Mutating a nanobody against thymidylate kinase

The target is thymidylate kinase from Aphidomorpha.

Target sequence: MTKSIMRGALIVLEGCDRSGKTTQSTKLVEALNKLNIPAKKISFPDRSTPIGSIINDYLSRKIELPDRSVHLLFSANRWELESEIRKQIEAGVTLIVDRYSYSGVVFTSAKQCIDFKWCCGPENGLPKPDLVMFLKLSSEEMAKRSGFGDERYENVEFQNKVDKNYDRFTNENFIQINAAQDISTLTNNLLNKVLTTIDFVKNKELDELVFN

Starting nanobody, numbered sequentially along the chain: EVQLLESGGGLVQPGGSLRLSCAASGFFFENDILSWVRQAPGKGPEWVSGIEVSDGFPYYARSVKGRFTISRDNSKNTLYLQMNSLRAEDTAVYYCARDRIVVRGGVVSLEVDYRGQGTLVTVSS

Computed backbone of the complex, before any changes:
Amino acid sequence: MTKSIMRGALIVLEGCDRSGKTTQSTKLVEALNKLNIPAKKISFPDRSTPIGSIINDYLSRKIELPDRSVHLLFSANRWELESEIRKQIEAGVTLIVDRYSYSGVVFTSAKQCIDFKWCCGPENGLPKPDLVMFLKLSSEEMAKRSGFGDERYENVEFQNKVDKNYDRFTNENFIQINAAQDISTLTNNLLNKVLTTIDFVKNKELDELVFN
Amino acid sequence: EVQLLESGGGLVQPGGSLRLSCAASGFFFENDILSWVRQAPGKGPEWVSGIEVSDGFPYYARSVKGRFTISRDNSKNTLYLQMNSLRAEDTAVYYCARDRIVVRGGVVSLEVDYRGQGTLVTVSS
């Protein structure tokens, strides 16, 4: 009995750039706070850190970096927030995280000749999400949502490769959700899962991520 | 009015398997969870497993995770609990229930509503 307060839940949203992750993560935080459930949004990469600044330059095509180097920088960017994530969760705050270790692995592994297991290694030991919701679109639906920017990775062909690599995650805490729903319906479906997860984990310790 | 009727209980050896059924009828909200709750002799009720009405997403208590599988047949409006690797401590009356998510003062809870008389599962050598 080392804690008197119930912890928050660590909730991750994954998906392609046009799957609605940013909209849904914002709406989920708003909905939770309206219910008086403390909640905050985190996005990765966090471009406001020293490492995040280098990542921003890479994504904006201002610099070029070897693939393995940039992979490790994305991982380090997550590790920069590791203790803050644990602190917030232990204080009873639910975190809605827009992209996490799963993005790091699938983006790098979509670049040919980089071993999947190698991509996973740096993520081991990070806080384990209580729930990962992958907002899935079909190739047809993804194509209809054109309007990608001009940053690195913002093209349909690459995003399709990334989307396929998400199929490699089969853990029961990693679920696929049809993102081709209206915004309000999708938010309600996600919120139900978030609320149930919060209840389920409130008296349980936060686990550590172990990719196999 | 919601009606939940359990069946499929019986006597089974340790390590054996059993499948419980729950015939569901009546009105359910999209955010309802259909669940199994068990009560062993001389003990209070224990929530076992649940499934979301909206999309079939399952939840499991730690004591049964990996051994039990909850599922739902939407065409028959029937809830199932496949119980594998049964142990003596799984002996209980199993009730089918409807749970509803309730938030009060920022605290989330699942309110459980028991329906029917339950079905007895006895695991003994």

All structures and outcomes here are computed predictions, and none has been checked by experiment.

Trial 1. The binder takes valine in place of Phe57 and tryptophan in place of Tyr59 in CDR2, and valine in place of Leu110 in CDR3. Phe57 rests against target Ile175 and Lys193, Tyr59 lies on target Thr196 and Phe200, and Leu110 grazes target Asp199. Probably, these mutations leave the binder holding the target about as tightly in the model. Val57 keeps only Lys193, Trp59 meets target Leu131 and Lys193, and Val110 settles on Thr196 and Asp199, with a backbone hydrogen bond to the latter. Binder Lys65 loses its salt bridge to target Glu172. Gains and losses may cancel, and the starting design remains the current lead.

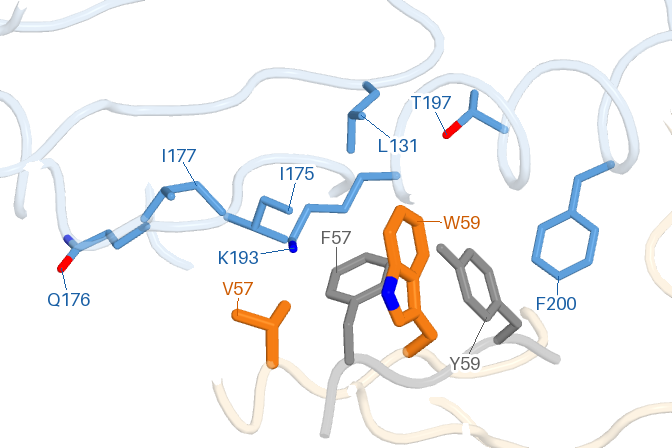
Tryptophan in place of Tyr59 and valine in place of Phe57, with old side chains gray, new ones orange, and target residues including Leu131, Ile175, Lys193 and Phe200 blue. Here and below, any dashes link polar atoms that lie close in one sampled model; a bond that most other predictions lack is treated as absent in the text.

Trial 2. Leucine goes in place of Glu52 in CDR2, with tyrosine in place of Gly106 and leucine in place of Ser109 in CDR3. Glu52 forms a salt bridge with target Lys193, Gly106 skims target Leu35, Asn36 and Ile37, and Ser109 just reaches target Asp199. It seems that this set, placed in the current lead, is very unfavorable to predicted binding. The model cannot place the binder reliably, so there are no new contacts to read. Losing the salt bridge without compensation may contribute, but no mutation can be singled out, and all are dropped.

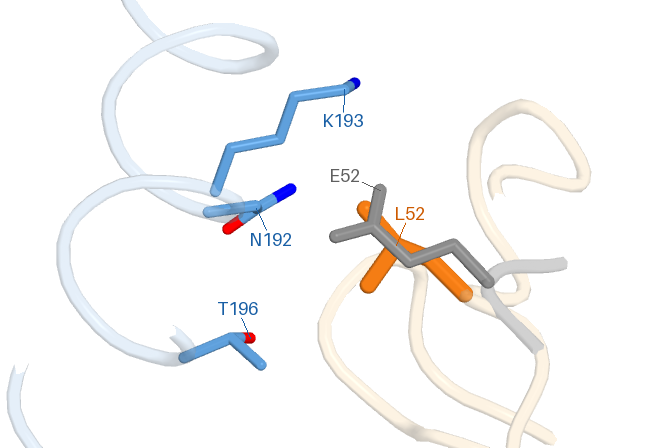
Leucine in place of Glu52, with target Asn192, Lys193 and Thr196.

Trial 3. The mutations are glutamine in place of Asn31 in CDR1, and glycine in place of Ser54 and asparagine in place of Asp55 in CDR2. Asn31 brushes target Asn192, Ser54 has no lasting partner, and Asp55 forms a salt bridge with target Lys193. There is reason to expect that these changes make binding weaker. Gln31 still only brushes Asn192, and Asn55 hardly meets Lys193. Asparagine has roughly the shape of aspartate without its charge, so the lost pairing is a plausible cause, despite a new salt bridge from binder Arg62 to target Asp207. The current lead stands.

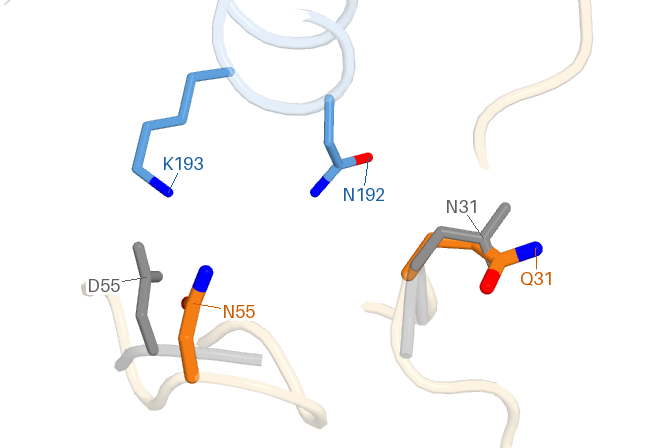
Asparagine in place of Asp55 and glutamine in place of Asn31, with target Asn192 and Lys193.

Trial 4. The binder takes phenylalanine in place of Glu52, leucine in place of Tyr59 and asparagine in place of Ser109. On the target, Glu52 pairs with Lys193, Tyr59 lies on Thr196 and Phe200, and Ser109 grazes Asp199. The model's output for this set is improved binding. Phe52 spreads over Asn192, Lys193 and Thr196 of a target helix, Leu59 keeps Phe200, and Asn109 hydrogen-bonds to target Lys202. Binder Ser54 gains a hydrogen bond to target Asn189, and binder Leu110 a backbone one to Asp199. A ring can lie against the carbon portions of polar side chains, which may repay the lost salt bridge, although the credit cannot be divided. All three mutations enter the current lead.

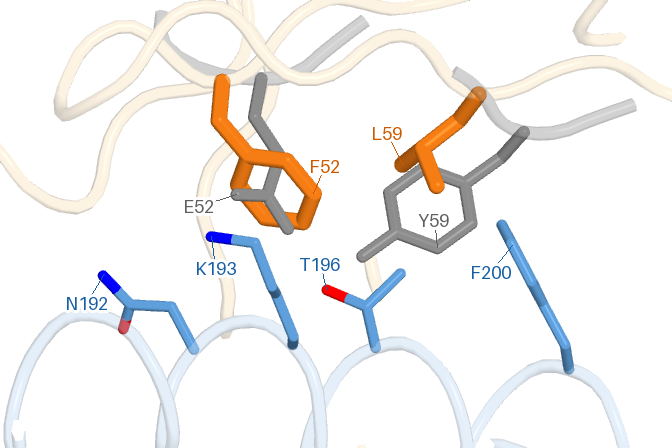
Phenylalanine in place of Glu52 and leucine in place of Tyr59, with target Asn192, Lys193, Thr196 and Phe200.

Trial 5. Histidine goes in place of Asn31, leucine in place of Phe52 and leucine in place of Gly106. Asn31 lightly touches target Asn192, Phe52 covers target Asn192, Lys193 and Thr196, and Gly106 skims target Leu35 to Ile37. Probably, going by the prediction, this leaves the binder holding the target far less tightly. No dependable arrangement emerges, and the current lead is kept. Leucine at 52 offers neither glutamate's charge nor phenylalanine's broad face, which could explain both this result and trial 2. Both trials also replace Gly106, however, so the cause stays uncertain.

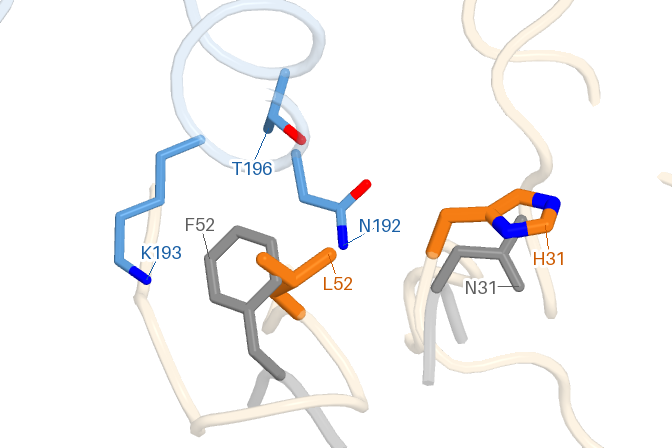
Leucine in place of Phe52 and histidine in place of Asn31, with target Asn192, Lys193 and Thr196.

Trial 6. CDR3 receives tyrosine in place of Ile101, glutamine in place of Gly106 and histidine in place of Leu110. Ile101 sits against target Asn192 and Leu195, Gly106 skims target Leu35 to Ile37, and Leu110 has its backbone hydrogen bond to target Asp199. It seems that this combination is strongly unfavorable to modelled binding. The binder's position becomes uncertain, so contacts cannot say why. One possibility is that tyrosine is too bulky for the space isoleucine fills against the helix. None of the mutations is kept.

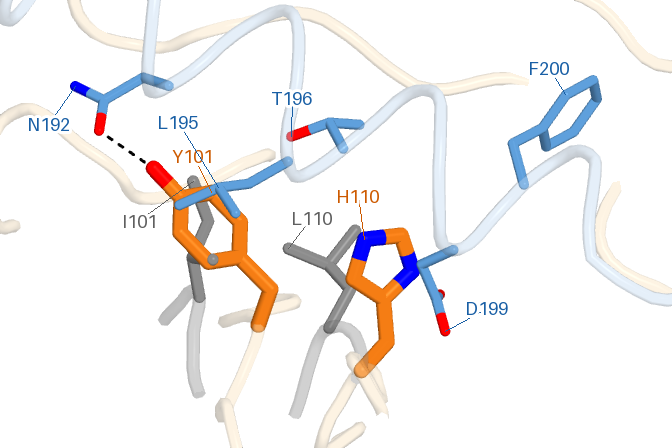
Tyrosine in place of Ile101 and histidine in place of Leu110, with target Asn192, Leu195, Thr196, Asp199 and Phe200.

Trial 7. The mutations are isoleucine in place of Leu59, phenylalanine in place of Ile101 and aspartate in place of Leu110. On the target, Leu59 touches Phe200, Ile101 touches Asn192 and Leu195, and Leu110 makes a backbone hydrogen bond to Asp199. There is reason to expect that together they make binding much weaker. The model finds no trustworthy complex, and the current lead is unchanged. An aromatic ring at 101 is again a suspect, and Asp110 might be repelled by Asp199, but neither is tested alone.

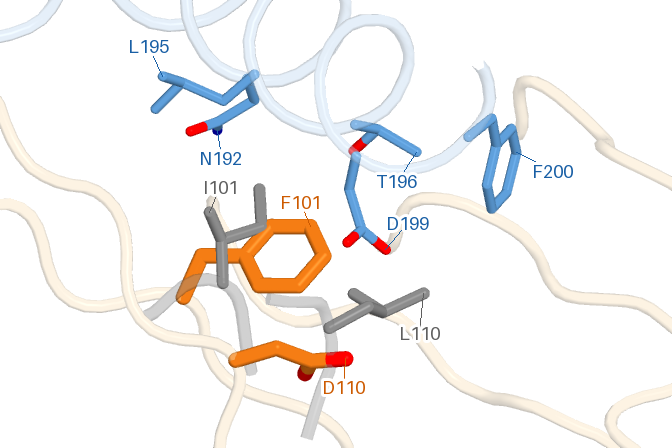
Phenylalanine in place of Ile101 and aspartate in place of Leu110, overlaid on the earlier design's pose, with target Asn192, Leu195, Asp199 and Phe200.

Trial 8. Lysine goes in place of Gly106, the CDR3 residue that only skims target Leu35, Asn36 and Ile37. For this mutation, the model reports improved binding. Lys106 leans on target Pro38, while binder Val108 loses its packing against target Asp199. The long side chain probably reaches surface that glycine cannot. Position 106 can evidently carry a side chain, so losing glycine is not enough to explain the earlier setbacks. Lys106 joins the current lead.

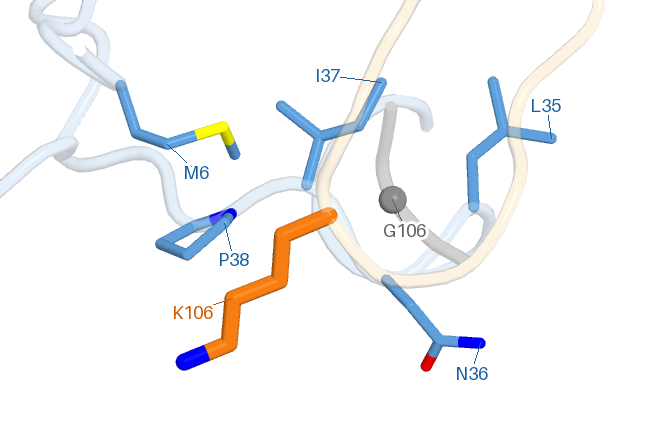
Lysine in place of Gly106, with target Met6, Leu35, Asn36, Ile37 and Pro38.

Trial 9. The binder takes methionine in place of Phe57, leucine in place of Asp99 in CDR3, and glycine back in place of Lys106. Phe57 rests on target Ile175 and Lys193, Asp99 has no regular contact with the target, and Lys106 leans on target Pro38. Probably, these mutations leave the modelled binder holding the target more tightly. Met57 keeps both partners and adds target Ile177, while Gly106 returns to its glancing contact. Binder Ile33 now meets target Thr196, and binder Val103 gains target Leu35 and Leu195. Flexible methionine may fit the strand's isoleucines better, or Leu99 may reshape CDR3 indirectly. All three changes pass into the current lead, which does not show that removing Lys106 helps by itself.

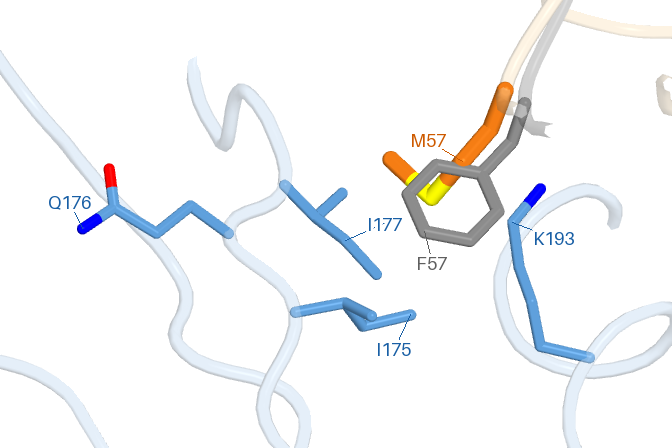
Methionine in place of Phe57, with target Ile175, Gln176, Ile177 and Lys193.

Trial 10. Serine goes in place of Ile33 in CDR1, glutamate in place of Phe52, and tyrosine in place of Val108 in CDR3. Ile33 touches target Thr196, and Phe52 covers target Asn192, Lys193 and Thr196. Val108 nestles among target Ile37, Leu195, Ile198 and Asp199, with a backbone hydrogen bond to target Lys202. It seems that this set, placed in the current lead, is highly unfavorable to computed binding. No reliable placement results, and the set is discarded. Ser33 and Glu52 may strip nonpolar cover from Thr196, and tyrosine may overfill valine's niche.

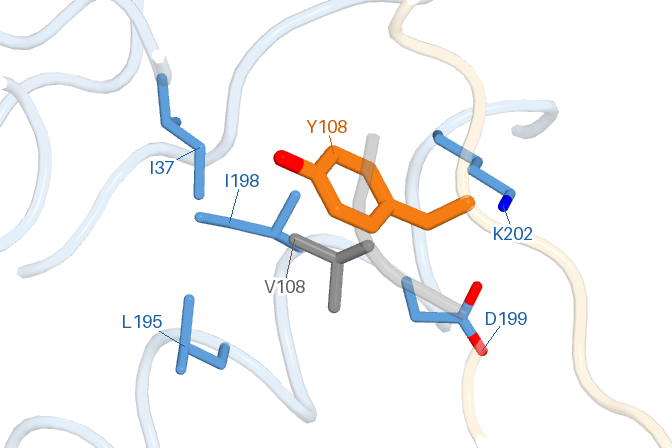
Tyrosine in place of Val108, overlaid on the earlier design's pose, with target Ile37, Leu195, Ile198, Asp199 and Lys202.

Trial 11. The mutations are serine in place of Asp55, tyrosine in place of Leu59 and, in CDR3, arginine in place of Val107. On the target, Asp55 touches Asn189 and pairs with Lys193, Leu59 now only grazes Thr196 and Phe200, and Val107 lies against Met6. There is reason to expect that these changes make binding far weaker. The predicted complex is too uncertain to inspect. As in trial 3, removing the charge at 55 is a plausible cause, though it is not isolated. The current lead stays.

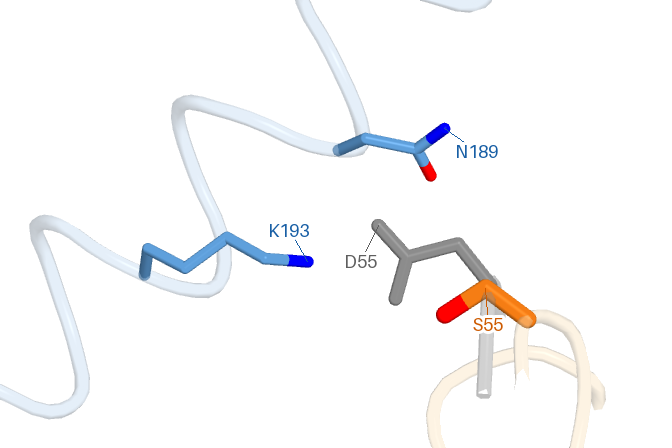
Serine in place of Asp55, overlaid on the earlier design's pose, with target Asn189 and Lys193.

Trial 12. CDR1 receives leucine in place of Phe28 and aspartate in place of Glu30, and CDR3 arginine in place of Val107. Phe28 has no steady partner, Glu30 just reaches target Asn192, and Val107 lies against target Met6. The model's output here is improved binding. Asp30 makes a backbone hydrogen bond to Asn192, Leu28 stays unengaged, and Arg107 merely brushes Met6. Binder Leu59 gains target Ile175, while binder Leu110 loses its backbone bond to target Asp199. The new bond at 30 may supply the gain, and all three mutations enter the current lead. Since Arg107 is tolerated here, it is unlikely to explain trial 11 alone.

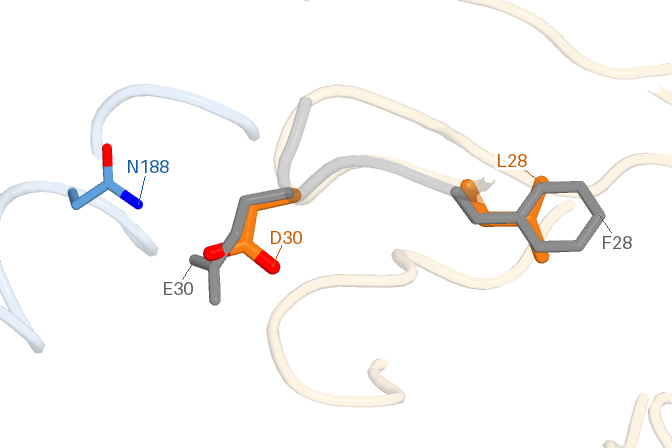
Aspartate in place of Glu30 and leucine in place of Phe28, with target Asn188.

Trial 13. Tyrosine goes in place of Asp55, which touches target Asn189 and forms the salt bridge with target Lys193. Probably, this mutation leaves the binder with a far looser predicted hold on the target. The binder adopts a different pose, with Tyr55 against target Leu195. This isolates position 55 and, with trials 3 and 11, suggests that a small acidic residue beside Lys193 helps anchor the binder. The current lead keeps Asp55.

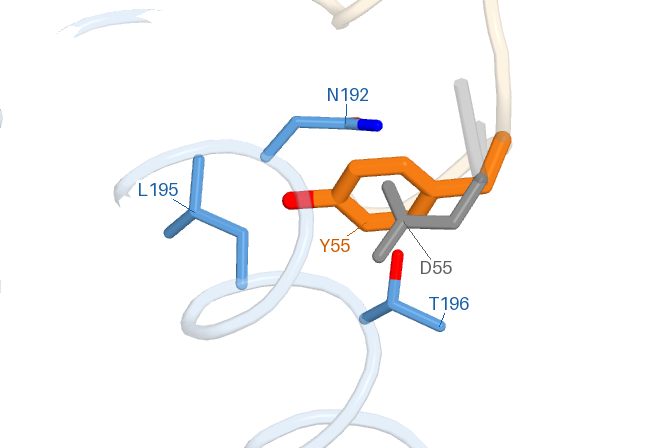
Tyrosine in place of Asp55, with the old binder overlaid on the new pose beside target Asn192, Leu195 and Thr196.

Trial 14. Aspartate goes in place of Asn109, which hydrogen-bonds to target Lys202. It seems that this mutation is of little consequence for predicted binding. Asp109 forms a salt bridge with Lys202 but sits near the negative target Asp199, and binder Arg107 now lies near the positive Lys202. These repulsions plausibly offset the attraction. The current lead retains Asn109.

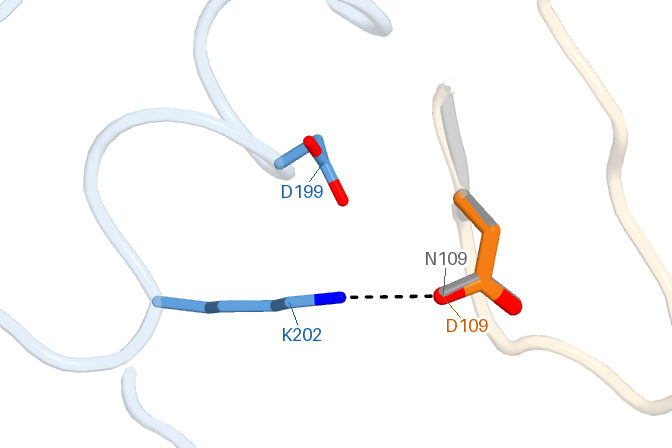
Aspartate in place of Asn109, with target Asp199 and Lys202.

Trial 15. Proline goes in place of Ile33, which rests on target Thr196. There is reason to expect that this makes binding much weaker. Pro33 scarcely reaches Thr196, binder Asp30 and Phe52 lose their respective bond and packing with target Asn192, and binder Ser54 loses its bond to target Asn189. Binder Met57 gains target Leu131 and binder Lys65 pairs with target Glu172, evidently without making up the difference. Proline restricts the backbone and lacks an amide hydrogen, so it may distort the neighbouring loops. The mutation is dropped.

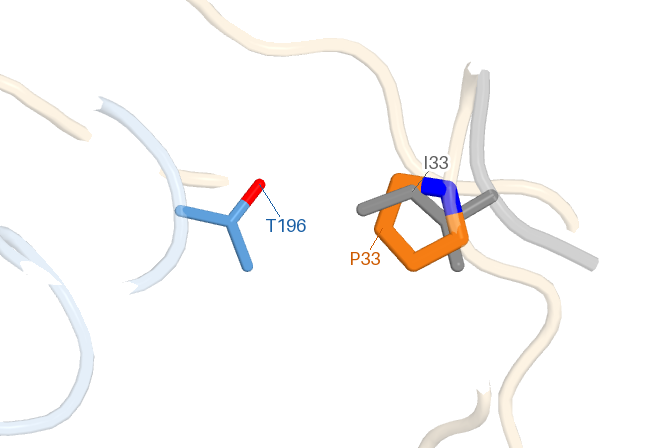
Proline in place of Ile33, with target Thr196.

The best design overall is the lead from trial 12, predicted to bind far better than the start and with a confidently modelled interface. It carries Leu28, Asp30, Phe52, Met57, Leu59, Leu99, Arg107 and Asn109.

Final sequence: EVQLLESGGGLVQPGGSLRLSCAASGFLFDNDILSWVRQAPGKGPEWVSGIFVSDGMPLYARSVKGRFTISRDNSKNTLYLQMNSLRAEDTAVYYCARLRIVVRGGRVNLEVDYRGQGTLVTVSS

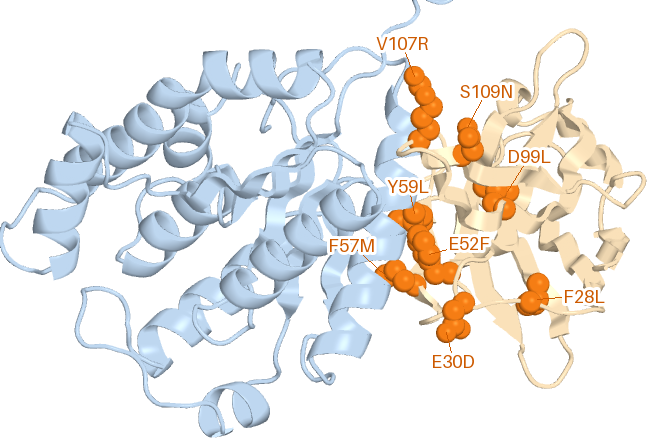
The whole final complex, with the target pale blue, the binder pale orange and side chains that differ from the start as orange spheres.

The predictions favor a binder that covers the target helix from Asn189 to Lys202 with nonpolar side chains and well-placed polar ones. The clearest evidence is for a small acid at binder position 55, paired with target Lys193, and for isoleucine rather than proline at 33, against target Thr196. Combined mutations support an aromatic ring at binder position 52 over target Asn192, Lys193 and Thr196, and flexible nonpolar residues at 57 and 59 by target Ile177 and Ile175. Hydrogen bonds from binder positions 30 and 54 reach target Asn192 and Asn189.

In CDR3, the predictions favor keeping compact aliphatic residues at 101, 103 and 108 on the target patch of Leu35, Ile37, Leu195 and Ile198. Binder Leu110 and framework Trp47 cover target Phe200, and either asparagine or aspartate at binder position 109 serves target Lys202. The models argue against tyrosine at 55 and proline at 33 of the binder. Less certainly, since these came with other mutations, they also disfavor other neutral residues at 55, leucine at 52, aromatic rings at 101 or 108, and an acid at 110 beside target Asp199.